# A minibinder against a Fido domain-containing protein from Aurantimonadaceae

A tryptophan near the start of the chain is the most distinctive residue of this site, a largely helical surface that mixes leucines, alanines and valines with charged side chains. The target is a Fido domain-containing protein from Aurantimonadaceae, possibly a single domain of it, and the binder is a 68-residue minibinder. All structures and effects on binding described here come from computation, not experiment.

Target sequence: MGSRLVPLDKWVVLALHADQLAHFGGAPGLRDEGLLASAVARVGNRLLDGGRAVSLSELAASLAFGIIRNHAFIDGNKRTSLAAALVFLEANGKALRSCDDDLLRTWLDLAAGDLSEQDLARWLEPRLAPLDGRGDDAGD

Starting binder: MKSLIEKMDPELRGVLEGWPELPEAVKNAEELKKKIPGLTSEEATKELLKIRKPAYKKYMKRREKERR

Predicted starting complex, target first:
């Protein structure tokens, strides 16, 4: 039985953005509603076009890259991009296993334009593990 | 010594402190979607901040006690 992917829609991304503002402050608002809609649509469009060949890593990377590349928010695009990727992976049953420094460096490189969407997907892929408490017997 | 990465972007590092929690973020998004389907980002942020600032304070208090 195949699981269906759970995409993050615009509303989840907005909620995550507000969470980051609650944590660290920053100006609310979008530079353009279309930029946010476009960033979020990347995931849904890829699911419709190539769900058989599209990995969870590629979808998470597309979402994160879209949020940062489009720079849709006034503040908090980096924070929101990372939070969205983590929440997307967790909603789809995966944990990202990385030391904090490597993860932060990767997102800083993404934000600086030094890491492509494809590079991010390749970085994510070997670092995904099943969330604990489900069919994963590697956890003893 | 802590890594240089910890000093490069303290706001980005803050995401890793485990906030927001996945179930609560999804719940808040569902409530927002039902409440204001045509909202602007500013309106959505206002509504969410009414809930999330107090929840963040509670989260930080609980986290400090659990670190002990």
């Amino acid at each position: 039985m195949g699981s269906r992917l759970v995409p993050l829609d615009k509303w989840v991304v907005l909620a995550l953005h507000a969470d980051q503002l609650a944590h660290f402050g920053g100006a609310p608002g979008l530079r353009d509603e279309g930029l946010l809609a476009s960033a979020v649509a990347r995931v849904g469009n890829r699911l419709l076009d190539g769900g058989r060949a599209v990995s969870l890593s590629e979808l998470a990377a597309s979402l994160a890259f879209g949020i940062i590349r489009n720079h849709a928010f006034i503040d908090g695009n980096k924070r929101t991009s990372l939070a969205a990727a983590l929440v997307f992976l967790e909603a789809n049953g995966k944990a990202l296993r990385s030391c904090d420094d490597d993860l932060l460096r990767t997102w800083l490189d993404l934000a600086a334009g030094d890491l492509s969407e494809q590079d991010l997907a390749r970085w994510l892929e070997p670092r995904l593990a099943p969330l604990d408490g489900r069919g994963d017997d590697a956890g003893d | 010594m802590k890594s240089l990465i910890e000093k490069m972007d303290p706001e980005l590092r803050g995401v890793l402190e485990g906030w927001p929690e996945l179930p609560e973020a999804v719940k808040n998004a569902e409530e927002l979607k039902k409440k204001i389907p045509g909202l602007t980002s500013e309106e959505a942020t206002k509504e969410l901040l009414k809930i999330r600032k107090p929840a963040y304070k509670k989260y930080m208090k609980r986290r400090e006690k659990e670190r002990r």

Each candidate carries one or more swaps in the binder and is compared with the current lead, initially the starting design.

## The outer helices and the linking loop

The first candidate combines p.Glu6Arg in helix 1 with p.Arg52Val in helix 3 and is predicted to bind worse. Neither it nor the starting design settles into a reliable position on the target, so contacts cannot explain the loss or assign it to either swap. The starting design remains the current lead.

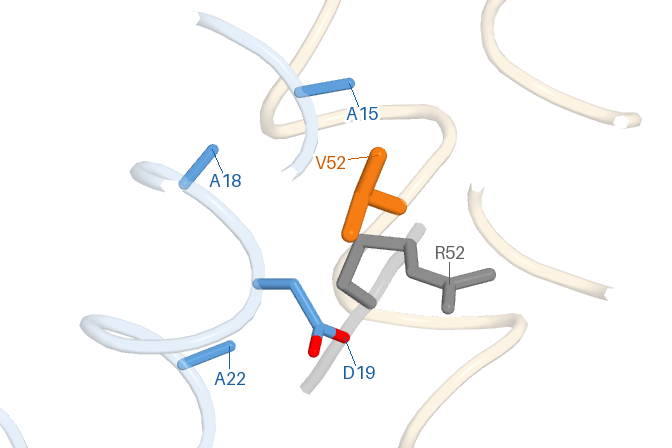
The p.Arg52Val swap near target Ala15, Ala18, Asp19 and Ala22, with the old side chain in gray, the new one in orange and target residues in blue. Throughout, dashed lines are the polar contacts of just the one model drawn; the text counts only contacts that most of the models share.

In the loop between helices 2 and 3, p.Ile36Ala is expected to help greatly. The binder now takes up a well-defined position, although Ala36 itself only grazes target Trp11. So faint a contact hardly explains the gain; removing a bulky, branched side chain may let the loop or its flanking helices sit differently. This candidate becomes the current lead.

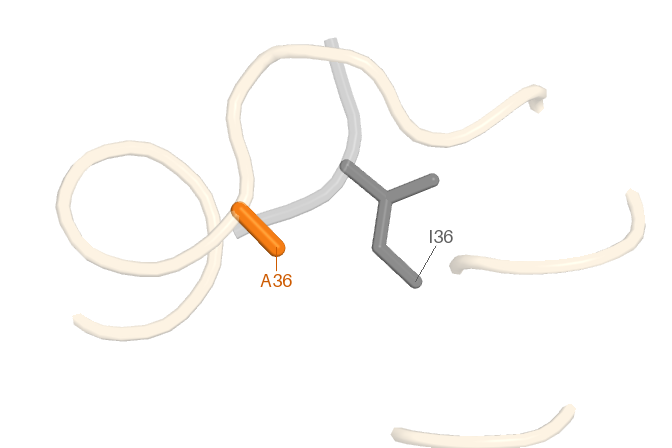
The p.Ile36Ala swap, with no target residue near enough to be drawn.

## Around target Ala22, His23 and Phe24

The helix 3 swap p.Tyr56Phe leaves predicted binding essentially unchanged. Both rings rest against target His23, which suggests that the hydroxyl adds little at this stage. Tyr56 stays.

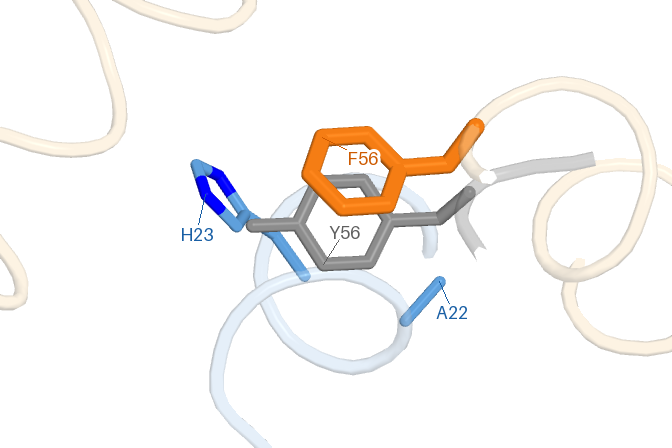
The p.Tyr56Phe swap beside target Ala22 and His23.

With p.Leu49Trp, also in helix 3, the binder is predicted to bind worse. Leucine lies against target Ala18, Leu21 and Ala22, whereas tryptophan loses Ala18. Binder Lys53 also leaves target Ala22, although binder Ala29 gains target Val12. The large indole probably fits poorly where small alanines allow the helices to approach closely, and Leu49 is retained.

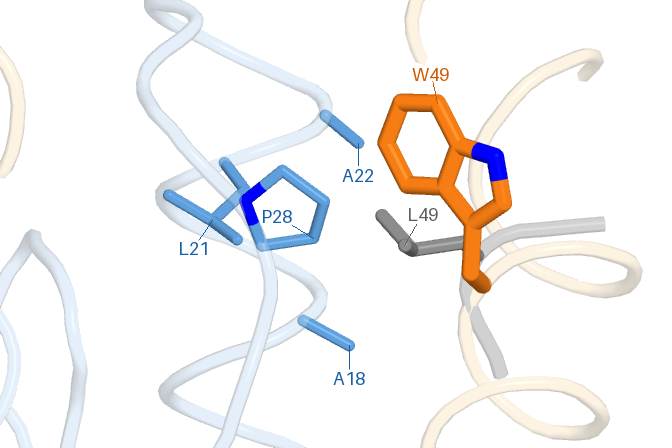
The p.Leu49Trp swap among target Ala18, Leu21, Ala22 and Pro28.

Near the start of helix 2, p.Pro10Val is expected to make little difference. Valine packs against target Phe24, which proline only brushes, and binder Met8 replaces binder Asp9 against target Leu108. The added nonpolar contact brings no evident net gain, so the current lead stands.

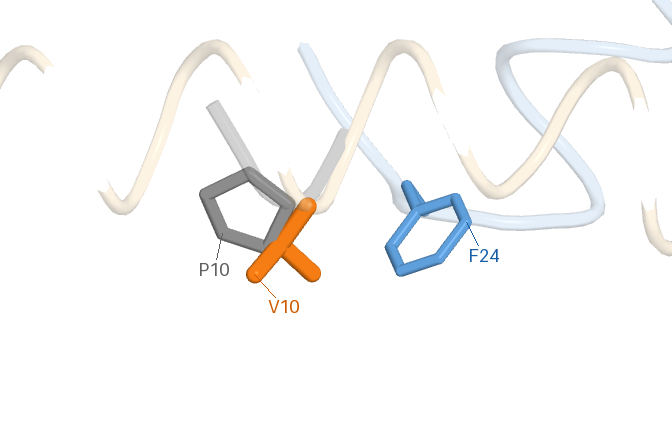
The p.Pro10Val swap next to target Phe24.

## Helix 2 and the surface around target Val87

A candidate pairing p.Trp19Phe in helix 2 with p.Tyr59Trp in helix 3 is predicted to bind better. Binder Phe19 covers target Leu86, Val87 and Glu90, as tryptophan does, and neither residue at binder position 59 makes a lasting contact. The contacts thus leave the gain unexplained, and neither swap can be credited alone. Both enter the current lead.

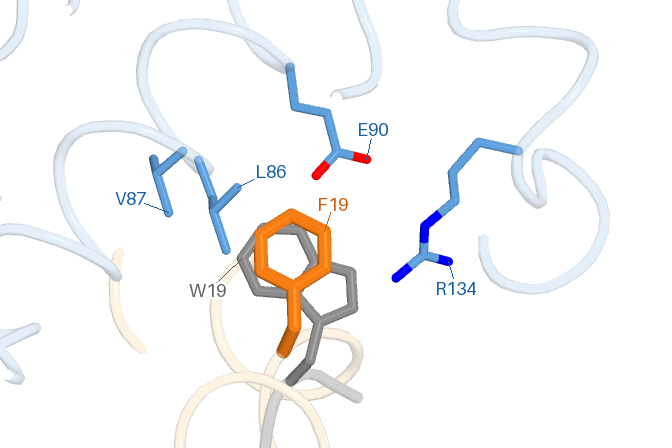
The p.Trp19Phe swap facing target Leu86, Val87, Glu90 and Arg134.

Together, the helix 2 swaps p.Arg13His and p.Phe19Tyr have no appreciable effect on predicted binding. Histidine keeps arginine's packing on target Leu104 but loses its salt bridge to target Asp101. Tyrosine keeps target Leu86, gives up Val87 and hydrogen-bonds to Glu90, while binder Pro10 closes on target Phe24. Gains and losses may cancel, and neither swap is kept.

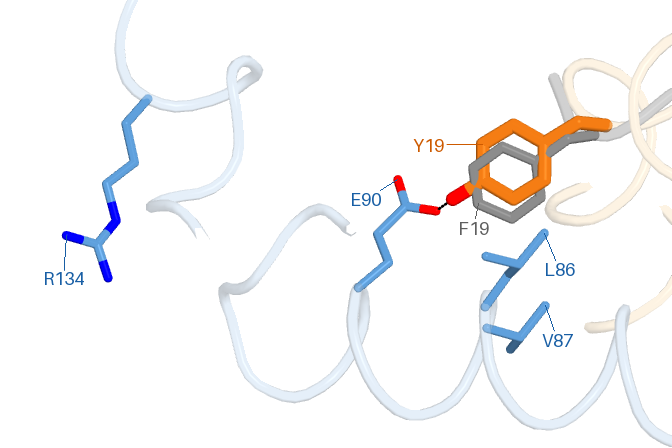
The p.Phe19Tyr swap with target Leu86, Val87, Glu90 and Arg134.

Further along helix 2, p.Leu22Ile is expected to hurt. Leucine reaches target Leu16, Asp19, Ala83 and Val87, but isoleucine holds only Val87. Binder Phe19 also loses target Leu86 and Glu90, while binder Tyr56 gains a hydrogen bond to the backbone of target His23. Since the isomers are similarly hydrophobic, shape is the likely cause: isoleucine branches closer to the backbone. Leu22 remains.

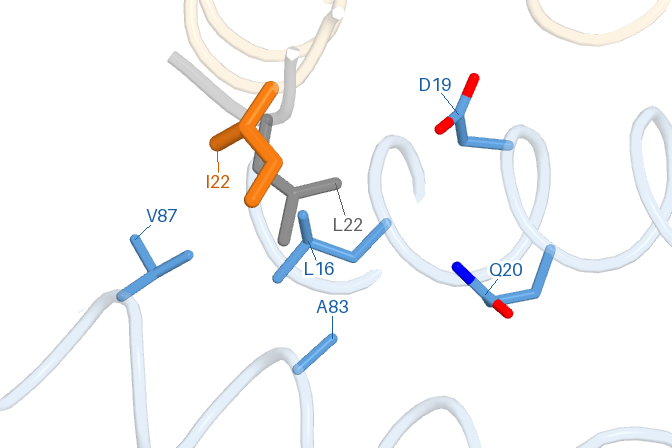
The p.Leu22Ile swap amid target Leu16, Asp19, Gln20, Ala83 and Val87.

The candidate with p.Glu21Met, one residue earlier in helix 2, is predicted to bind better. Neither side chain touches the target persistently. Elsewhere, binder Tyr56 now packs against target Asp19 and hydrogen-bonds to it, while binder Glu6 comes near the similarly charged target Asp101. The benefit appears indirect, perhaps arising from a small shift in position or from less negative charge near an acidic target. Met21 joins the current lead.

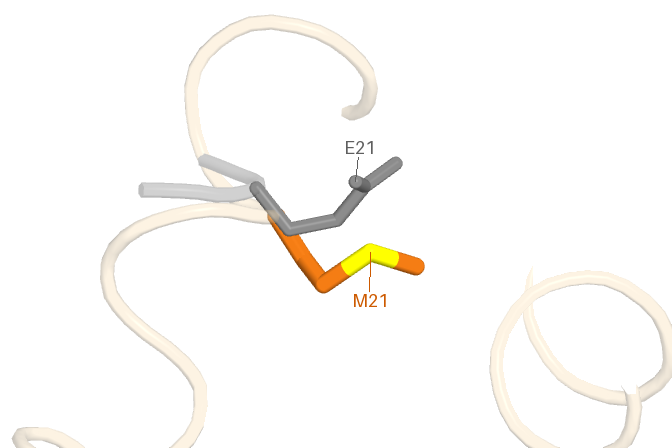
The p.Glu21Met swap, too far from the target for any of its residues to be drawn.

## The rim and its neighboring positions

Combining p.Ala29Gly in helix 2 with p.Glu42Arg in helix 3 leaves predicted binding about level. Alanine packs against target Trp11, whereas glycine only skims Trp11 and Ala15. Arginine loses glutamate's faint touch on target Leu30, and binder Val26 picks up target Val87. These modest changes may offset one another, and the current lead is unchanged.

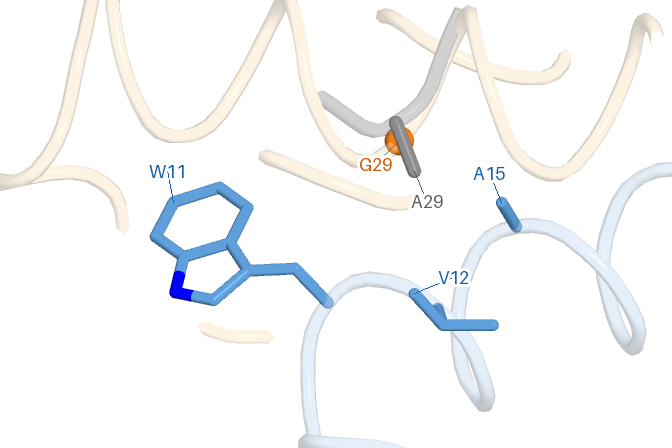
The p.Ala29Gly swap near target Trp11, Val12 and Ala15.

In helix 3, p.Thr45Ser is expected neither to help nor to hurt. Threonine lightly touches target Leu14, His17, Ala18 and Pro28, and serine keeps all but Pro28. Binder Ala29 gains target Val12, and binder Arg52 gains target Ala18. Threonine's methyl group seems dispensable, but the swap is not adopted.

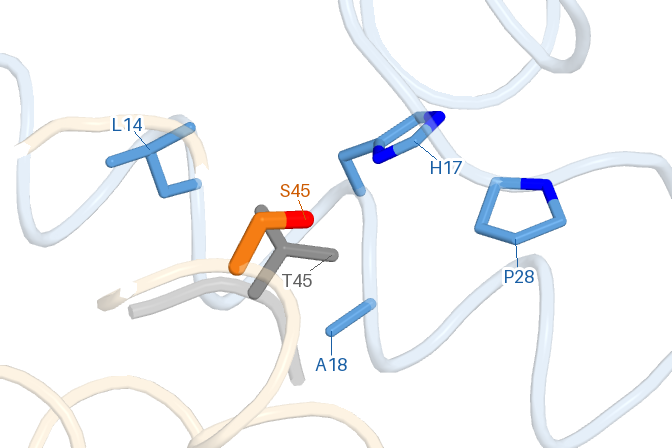
The p.Thr45Ser swap beside target Leu14, His17, Ala18 and Pro28.

Predicted binding also holds steady with p.Lys7Met in helix 1. Neither residue engages the target consistently, which plausibly explains why losing the positive charge matters little. Lys7 stays.

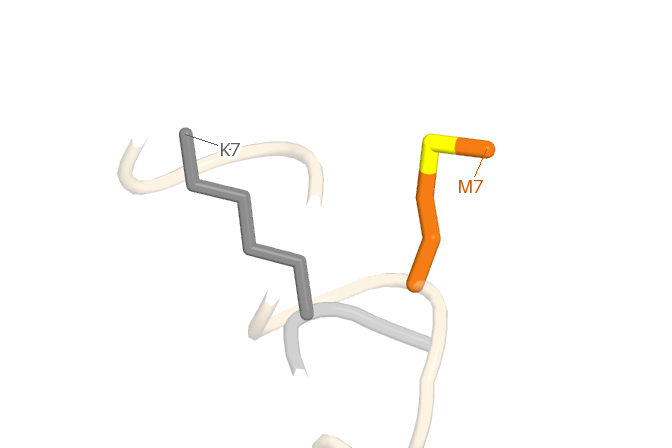
The p.Lys7Met swap, with no target residue within drawing distance.

The candidate carrying p.Leu22Gln in helix 2 and p.Glu42Tyr in helix 3 is predicted to bind worse. Glutamine retains target Leu16 and Val87 but loses Asp19 and Ala83, and target Asp19 also loses binder Ala25 and the hydrogen bond from binder Tyr56. At the rim, tyrosine exchanges a slight contact with target Leu30 for packing on target Pro28 and Gly29, while binder Ser41 gains Leu30. A polar amide in a mostly nonpolar pocket is a plausible cause, though the swaps are not separated. Both are dropped.

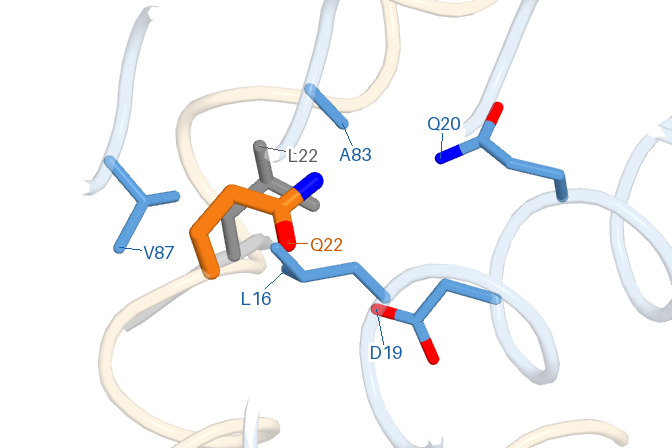
The p.Leu22Gln swap surrounded by target Leu16, Asp19, Gln20, Ala83 and Val87.

Back in helix 1, p.Glu6Ile is expected to be roughly neutral. Isoleucine removes the negative charge near target Asp101 and makes only glancing contact with it. Any repulsion at this edge is probably weak, and Glu6 is retained.

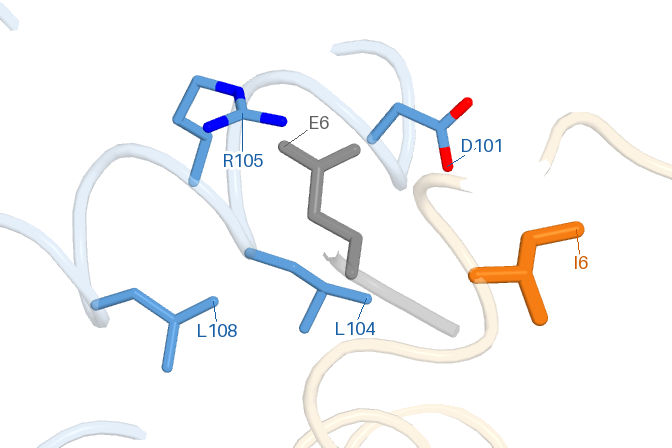
The p.Glu6Ile swap near target Asp101, Leu104, Arg105 and Leu108.

## The binder's aromatic contacts

With p.Tyr56Asp in helix 3, the binder is predicted to bind far worse. Tyrosine hydrogen-bonds to target Asp19 and lies across Asp19, Ala22 and His23; aspartate sustains none of this. Binder Gly14 also loses its backbone hydrogen bond to target His23, and binder Leu49 and Lys53 leave target Ala22. Binder Ala25, Ala29 and Arg52 gain target Ala15, Val12 and Ala22, respectively, without making up the loss. Given the earlier tolerance of phenylalanine, the likely causes are the missing ring and an acid placed near target Asp19. Tyr56 stays.

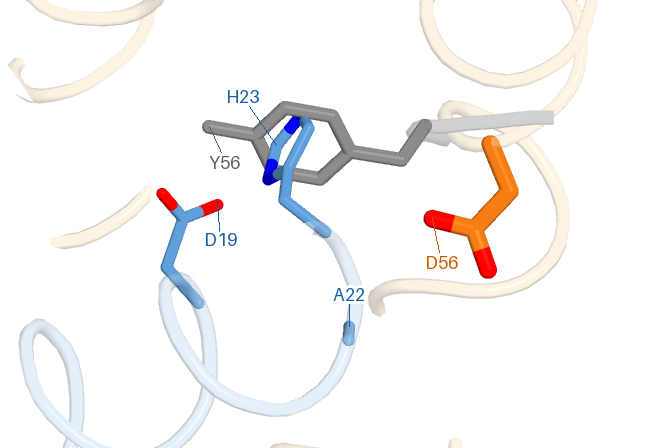
The p.Tyr56Asp swap beside target Asp19, Ala22 and His23.

In helix 2, p.Phe19Leu is predicted to bind about as well as the current lead. Phenylalanine packs on target Leu86 and Glu90, while leucine just grazes Leu86. Binder Ala29 gains target Val12, and binder Glu6 no longer sits close to target Asp101. A ring appears unnecessary here, although the current lead keeps Phe19.

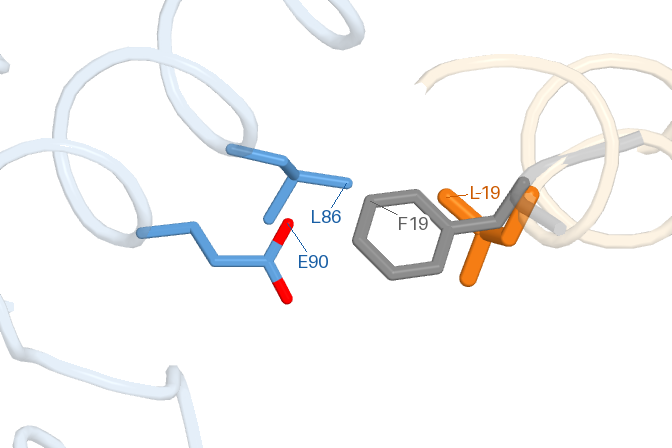
The p.Phe19Leu swap next to target Leu86 and Glu90.

## The interface as a whole

The best design carries p.Trp19Phe, p.Glu21Met, p.Ile36Ala and p.Tyr59Trp. It has a confidently modelled interface and is predicted to bind far better than the starting design.

Final binder: MKSLIEKMDPELRGVLEGFPMLPEAVKNAEELKKKAPGLTSEEATKELLKIRKPAYKKWMKRREKERR

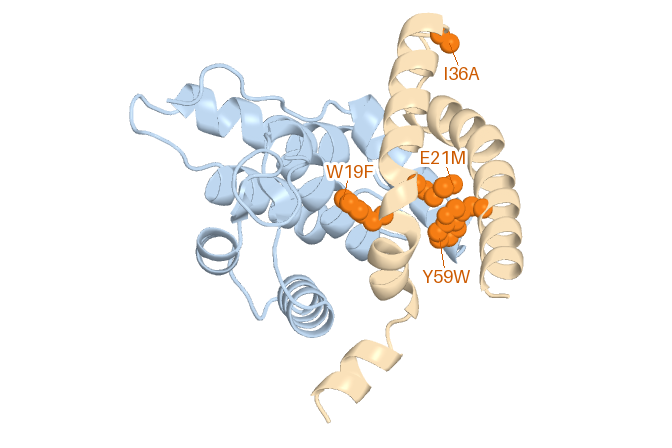
The final complex, with the target in pale blue, the binder in pale orange and side chains that differ from the start as orange spheres.

The predictions favor a largely nonpolar face built from binder helices 2 and 3. The clearest preferences are leucine at 22, against target Leu16, Asp19, Ala83 and Val87; leucine at 49, against target Ala18 and Ala22; and an aromatic ring at 56, against target His23. Away from this core, they favor a small alanine at 36 and methionine over glutamate at 21, both apparently acting indirectly.

Other modelled contacts are not tested by swaps. Binder Leu12, Val15 and Leu16 cover the patch around target Leu82 and Leu104, while binder Leu32, Lys33 and Ala44 pack around target Trp11. Salt bridges join binder Asp9, Glu11, Lys33 and Arg52 to target Lys78, Arg79, Asp9 and Asp19, respectively.

Binder positions 6, 7, 10, 19 and 45 tolerate the single swaps tried. The predictions argue against isoleucine at 36 or 22, possibly glutamine at 22, tryptophan at 49 and, most strongly, aspartate in place of the ring at 56.